# Mutating a minibinder against a rifampin ADP-ribosyltransferase domain protein

The target is a bacterial rifampin ADP-ribosyltransferase domain-containing protein.

Target sequence: MSEADPFPQVYLHGTRAELKAGDLITVDYTSNFDDRALSWVYFSAAMHAAKWGSALARGEGAERIYAVVPTGPIEDDPNVTDKKFPGNPTRSYRSRDPLLVVGELTSWEPFSPEEVQRMKDGLAELKRQGKDVIID

Starting minibinder: MTNKEYVEKKISEYVDDPSEEKLKKKALKFVRSIFSFGLKGNTKESAEAILNLVKREIEEERER

All structures and binding effects here are computed predictions, not measurements.

Trial 1. With F37I, the binder may well bind the target less avidly than the starting design. Phe37, on the binder's second helix, rests against a hydrophobic patch formed by the target's Val10, Leu12, Ala67 and Leu105. Isoleucine is also hydrophobic, but it probably covers less of that patch than the aromatic ring. No reliable bound structure emerges, and the starting sequence remains the working design.

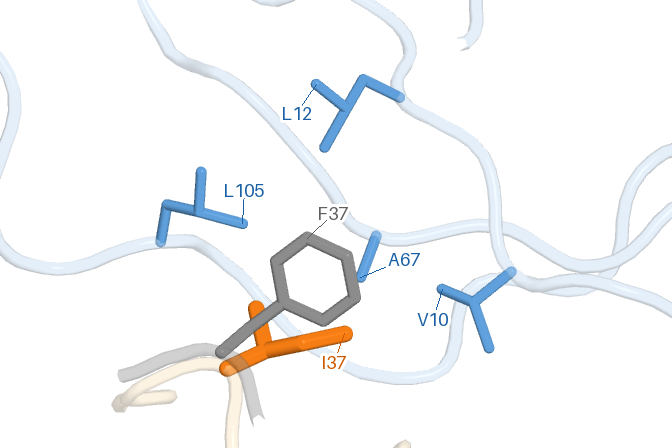
F37I, with the old side chain in gray, the new one in orange, and target residues Val10, Leu12, Ala67 and Leu105 in blue. Only one of the repeated predictions is pictured each time, with dashes for its possible hydrogen bonds; the description keeps to bonds found in a majority of the models.

Trial 2. After L39D/K40D, the predicted affinity is far lower. In this binder loop, Leu39 touches target Gly103, while Lys40 lies against target Thr106 and makes both a salt bridge and a backbone hydrogen bond with target Glu104. Two aspartates could repel that glutamate, but the variant cannot be placed with confidence, and neither mutation can be blamed separately. Both are dropped.

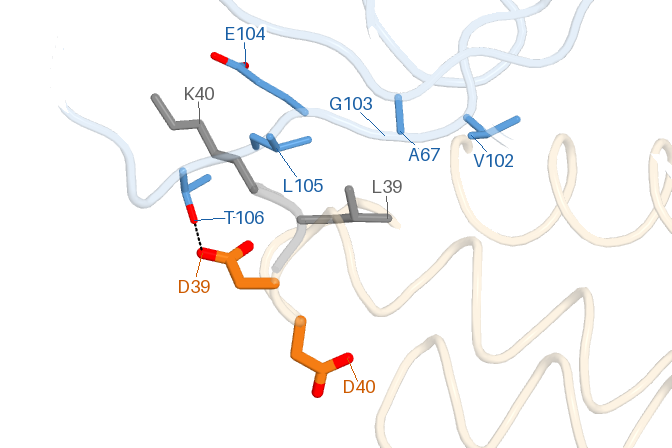
L39D/K40D beside target Ala67 and the stretch from Val102 to Thr106.

Trial 3. Here's the takeaway for I34V: predicted binding deteriorates. Ile34, on the binder's second helix, leans on Val102 in a target strand. Valine is one carbon smaller and may fall short of that partner as the binder currently sits, though there is no dependable complex to check. The working design keeps Ile34.

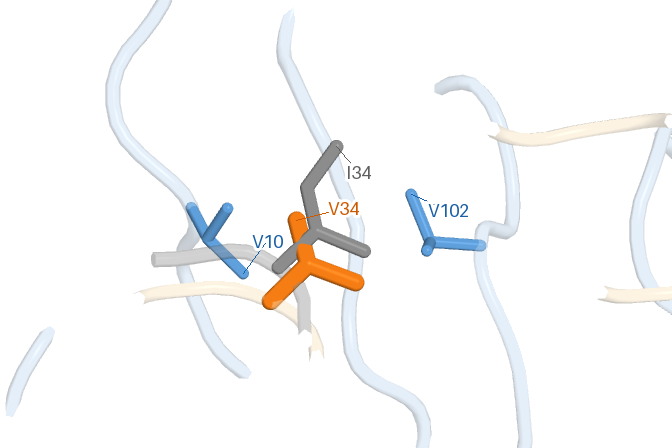
I34V with target Val10 and Val102.

Trial 4. Introduced into this binder, K40S is a predicted setback for binding. Serine removes a positive charge close to target Arg64, which might be welcome, but it cannot replace the lysine's salt bridge to target Glu104 or the packing of its long side chain. Those losses plausibly outweigh the relief. The variant's position on the target is uncertain, and Lys40 stays.

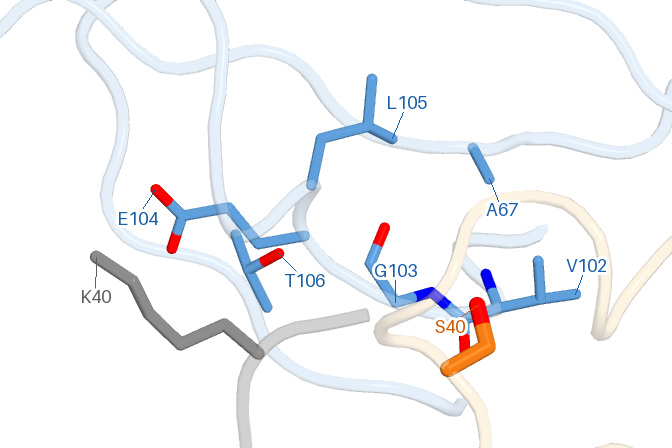
K40S, overlaid on the working design's pose, near target Glu104 and Thr106.

Trial 5. With L39K/L53W, the binder is expected to bind much less avidly. Its loop residue Leu39 contacts target Gly103, and Leu53, on the third helix, nestles against target Val69 and Leu100. Lysine brings charge to one site and tryptophan considerable bulk to the other. Either could be disruptive, and no convincing complex emerges to tell them apart. Both leucines are retained.

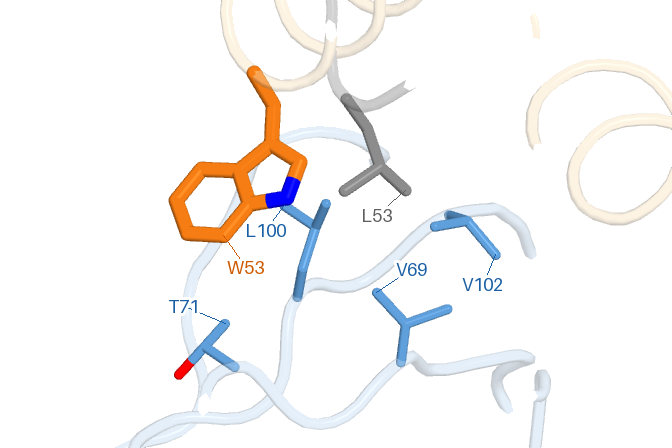
L53W among target Val69, Thr71, Leu100 and Val102.

Trial 6. After L53M, the computed affinity is about the same. Methionine preserves the leucine's contacts with target Val69 and Leu100 and also reaches Val102. A flexible hydrophobic side chain of similar size appears to suit this spot, but the extra contact brings no clear benefit. The working design keeps Leu53.

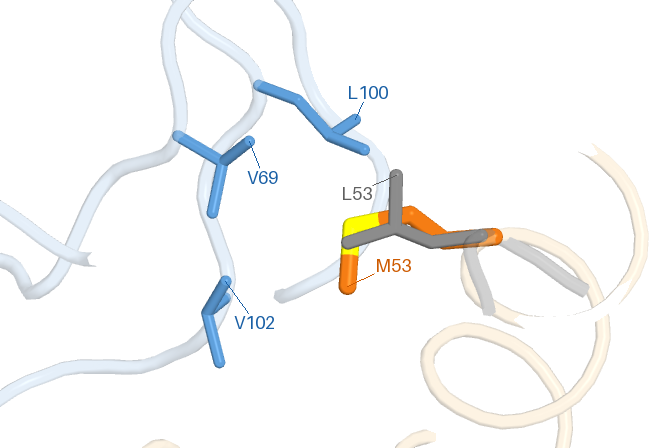
L53M with target Val69, Leu100 and Val102.

Trial 7. The takeaway for I50Y is that modelled binding weakens. Ile50, on the binder's third helix, only grazes target Val102, so lost contact alone hardly explains the result. A large ring with a polar tip may fit poorly at the interface or between the binder's own helices, but no trustworthy bound structure settles the question. The mutation is set aside.

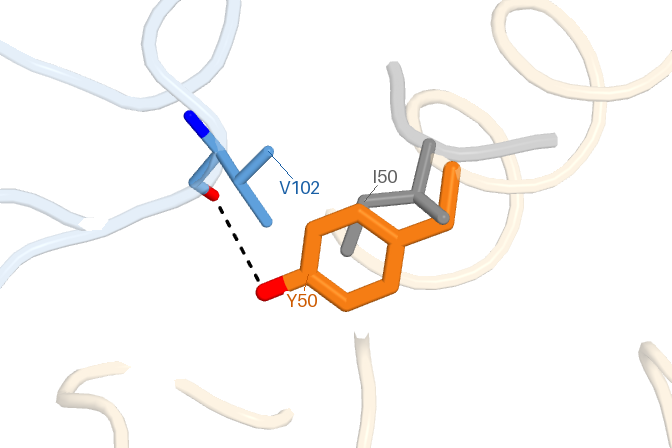
I50Y next to target Val102.

Trial 8. Introduced together, F37I/G38L are a predicted improvement for binding. Binder Ile37 holds on to target Val10 and Leu105 but gives up Leu12 and Ala67. Binder Leu38 packs against target Gly103, replacing the glycine's backbone hydrogen bonds to target Thr106. Contacts also shift elsewhere: binder Phe30 moves from target Val69 to Val10, binder Ser46 gains a hydrogen bond to the backbone of target Val102, and binder Ile34 and Leu39 release target Val102 and Gly103, respectively. Since F37I alone fares worse, Leu38 makes the difference in that background, perhaps by reseating the helix. G38L is not tested alone, and the pair enters the working design.

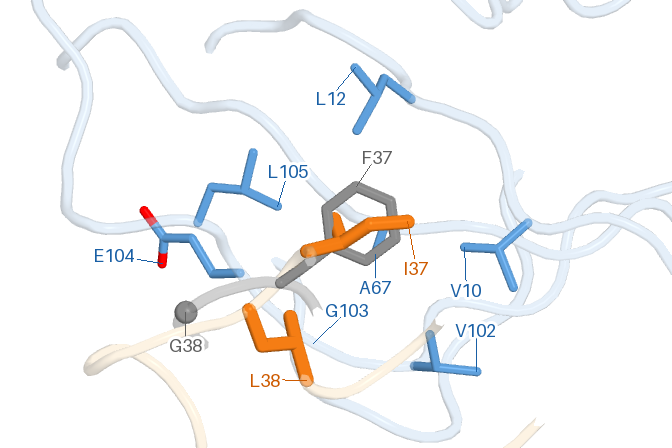
F37I/G38L with target residues including Val10, Leu12, Ala67, Gly103 and Leu105.

Trial 9. With I34V, the updated binder may well bind the target more avidly. Binder Ile34 now touches target Val10, and valine keeps that contact, so the contacts do not explain the gain. The same mutation is unfavorable in trial 3, when this position leans on target Val102, which suggests that the preferred size depends on how the helix sits. Val34 is carried forward.

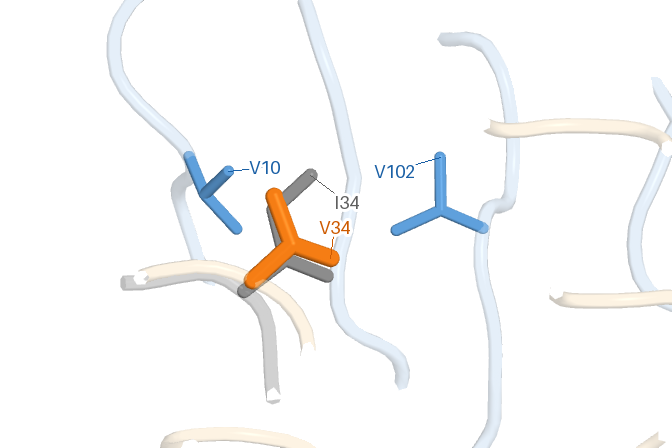
I34V alongside target Val10 and Val102.

Trial 10. After F30K, the predicted affinity falls sharply. Phe30, on the binder's second helix, lies against target Phe7, Pro8 and Val10. An aromatic ring is a natural partner for these nonpolar residues, whereas lysine offers a narrow chain and a charge that is probably costly to bury. The variant finds no well-defined placement, and Phe30 stays.

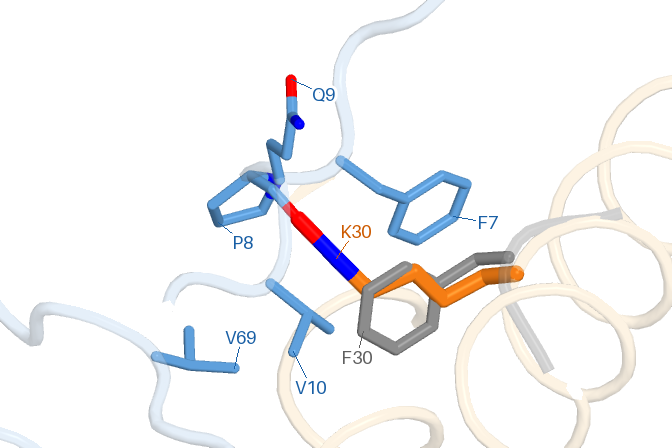
F30K near target Phe7, Pro8, Gln9, Val10 and Val69.

Trial 11. Here's the takeaway for G41D: predicted binding improves. Gly41, in the binder's loop, only brushes target Glu104 and Thr106. Aspartate packs along Glu104, Leu105 and Thr106 and forms hydrogen bonds with both the backbone and the side chain of Thr106. These bonds may anchor the loop well enough to offset the nearby glutamate's like charge. Meanwhile, binder Val34 and Leu38 pick up target Val102, while binder Phe30, Glu57 and Ile58 lose touch with target Val10, Pro8 and Phe7, respectively. Asp41 joins the working design.

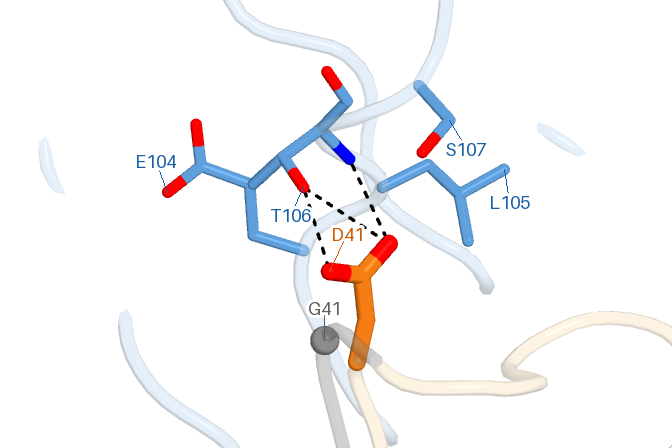
G41D beside target Glu104, Leu105, Thr106 and Ser107.

Trial 12. Introduced into this binder, L53K is a large setback for computed binding. Binder Leu53 covers target Val69 and Leu100, two strand residues whose side chains offer nothing to balance a charge. Given that methionine is tolerated in trial 6, lysine's charge is a likelier problem than its flexibility. No credible bound arrangement emerges, and the leucine remains.

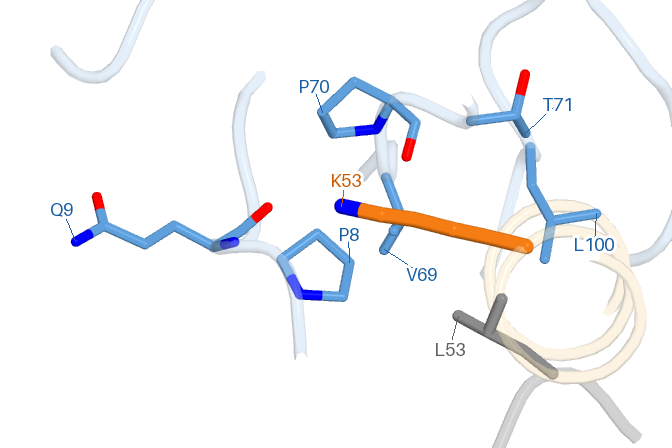
L53K, superimposed on the working design's pose, with target residues including Val69, Pro70, Thr71 and Leu100.

Trial 13. With I50K, the binder is predicted to bind far less avidly. In the working design, Ile50 now packs against target Val102. Lysine would put a charge next to that hydrophobic side chain, and the resulting complex is too uncertain to interpret. Together with the tyrosine result, this suggests a preference for something compact and nonpolar. Ile50 is kept.

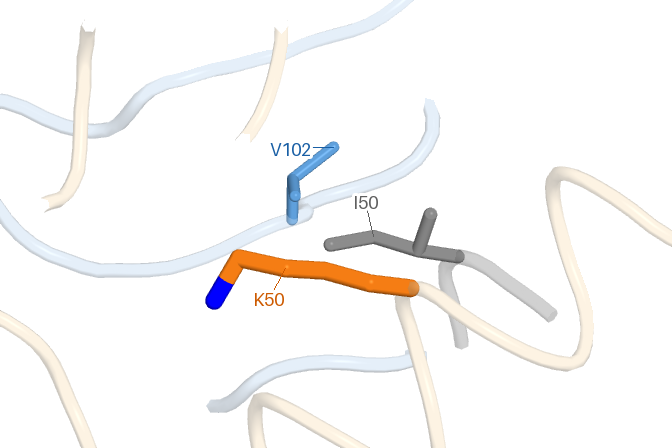
I50K beside target Val102.

Trial 14. After E61M, the modelled affinity is essentially unchanged. Glu61, near the end of the binder's third helix, touches target Pro6, and methionine does the same. Both have a nonpolar stem that can rest on a proline ring, which may be all this contact needs. The working design retains Glu61.

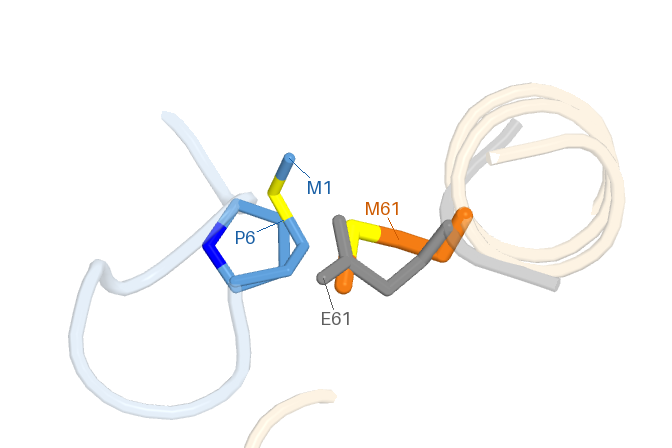
E61M with target Met1 and Pro6.

Trial 15. The takeaway for E57F is that predicted binding deteriorates badly. Glu57, on the binder's third helix, contacts target Phe7, while phenylalanine reaches both Phe7 and Pro8. Binder Phe30 also regains target Val10. Farther along the interface, however, binder Leu38 loses target Val102 and binder Asp41 loses target Glu104. The ring may nudge the binder away from those contacts, though such modest shifts do not fully explain so large a drop. The mutation is discarded.

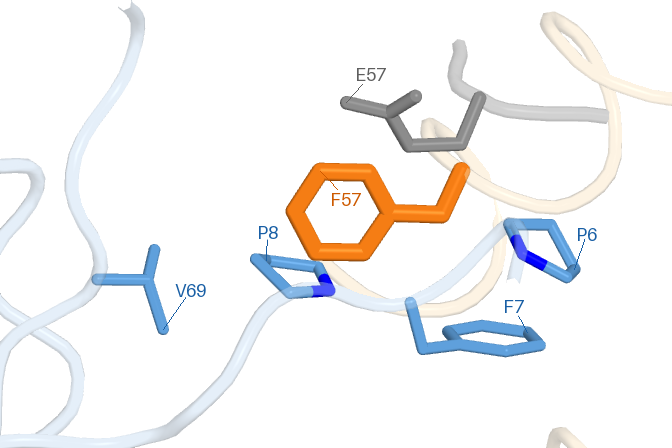
E57F near target Pro6, Phe7, Pro8 and Val69.

Trial 16. Introduced into this binder, V34M is a major predicted setback for binding. Binder Val34 sits against target Val10 and Val102, and the methionine variant cannot be positioned reliably. With Ile37 and Leu38 in place, valine has fared better than both larger side chains tried, so space here is probably tight. Val34 stays.

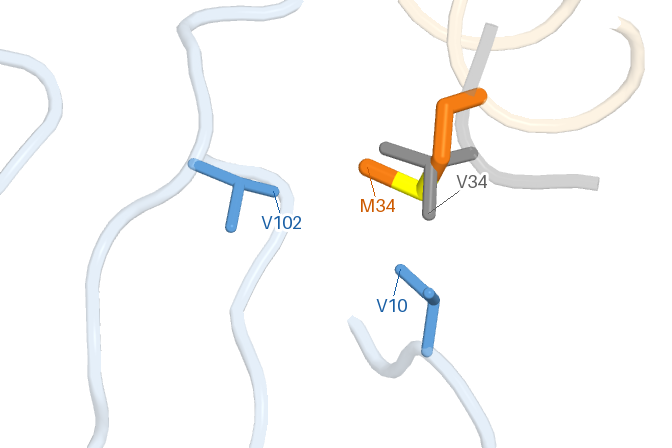
V34M with target Val10 and Val102.

Trial 17. With D41N, the binder is expected to bind much less avidly. Asparagine still touches target Thr106 and hydrogen-bonds to its side chain, but loses the aspartate's bond to that residue's backbone and its packing against target Glu104 and Leu105. Binder Leu38 also leaves target Val102, while binder Phe30, Glu57 and Ile58 recover the contacts lost in trial 11. The two side chains are nearly the same size, so the charged carboxylate, with two oxygens able to accept hydrogen bonds, seems to matter. Asp41 is retained.

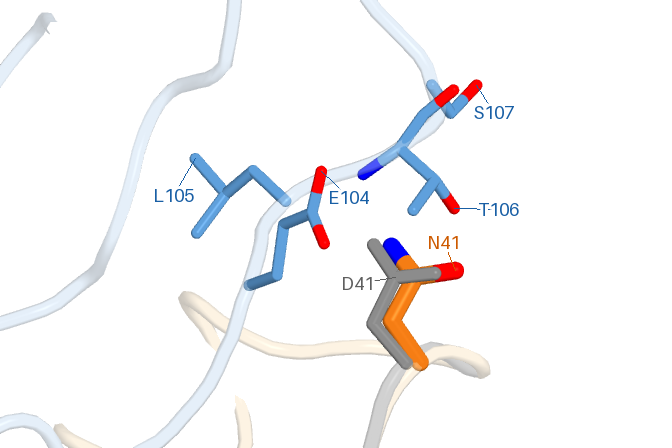
D41N beside target Glu104, Leu105, Thr106 and Ser107.

The best design overall is the one from trial 11, carrying I34V/F37I/G38L/G41D. It is predicted to bind far better than the starting design, and its interface is modelled with confidence.

Final sequence: MTNKEYVEKKISEYVDDPSEEKLKKKALKFVRSVFSILLKDNTKESAEAILNLVKREIEEERER

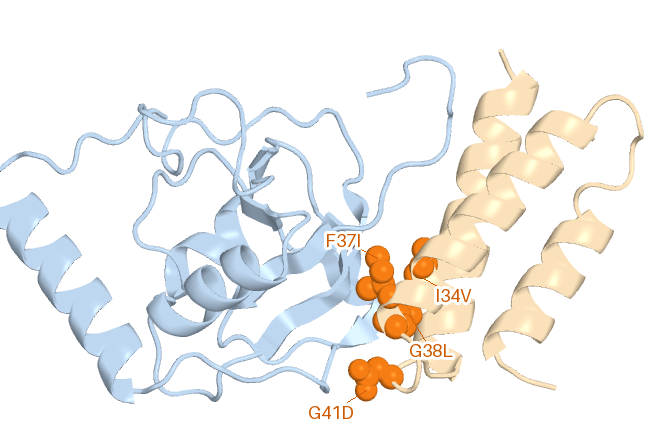
The whole final complex, with the target in pale blue, the binder in pale orange and the side chains of I34V/F37I/G38L/G41D as orange spheres.

For this target, the predictions favor a closely fitted hydrophobic face with a few polar anchors. Binder Leu23, Lys26, Ala27, Phe30, Val54 and Glu57 gather around target Phe7, with an aromatic ring strongly preferred to lysine at position 30. Across target Val10 and the stretch from Val102 to Leu105, the favored binder combination is a small Val34 with Ile37 and Leu38. Binder position 50 suits a compact nonpolar residue against target Val102, and position 53 takes leucine or methionine against target Val69 and Leu100. The polar anchors are binder Ser46, bonded to the backbone of target Val102, and Asp41, bonded to target Thr106 and preferred to both glycine and asparagine. Position 61 is more forgiving, accepting glutamate or methionine.

The predictions argue against lysine at binder positions 30, 50 and 53, and against the bulkier Met34, Tyr50 and Phe57. Both replacements of binder Lys40 also fare worse in the starting design, although only serine is tested alone. Finally, the second helix is best judged as a unit: Val34 and Ile37 each weaken predicted binding on their own, yet both belong to the most favored design when Leu38 is present.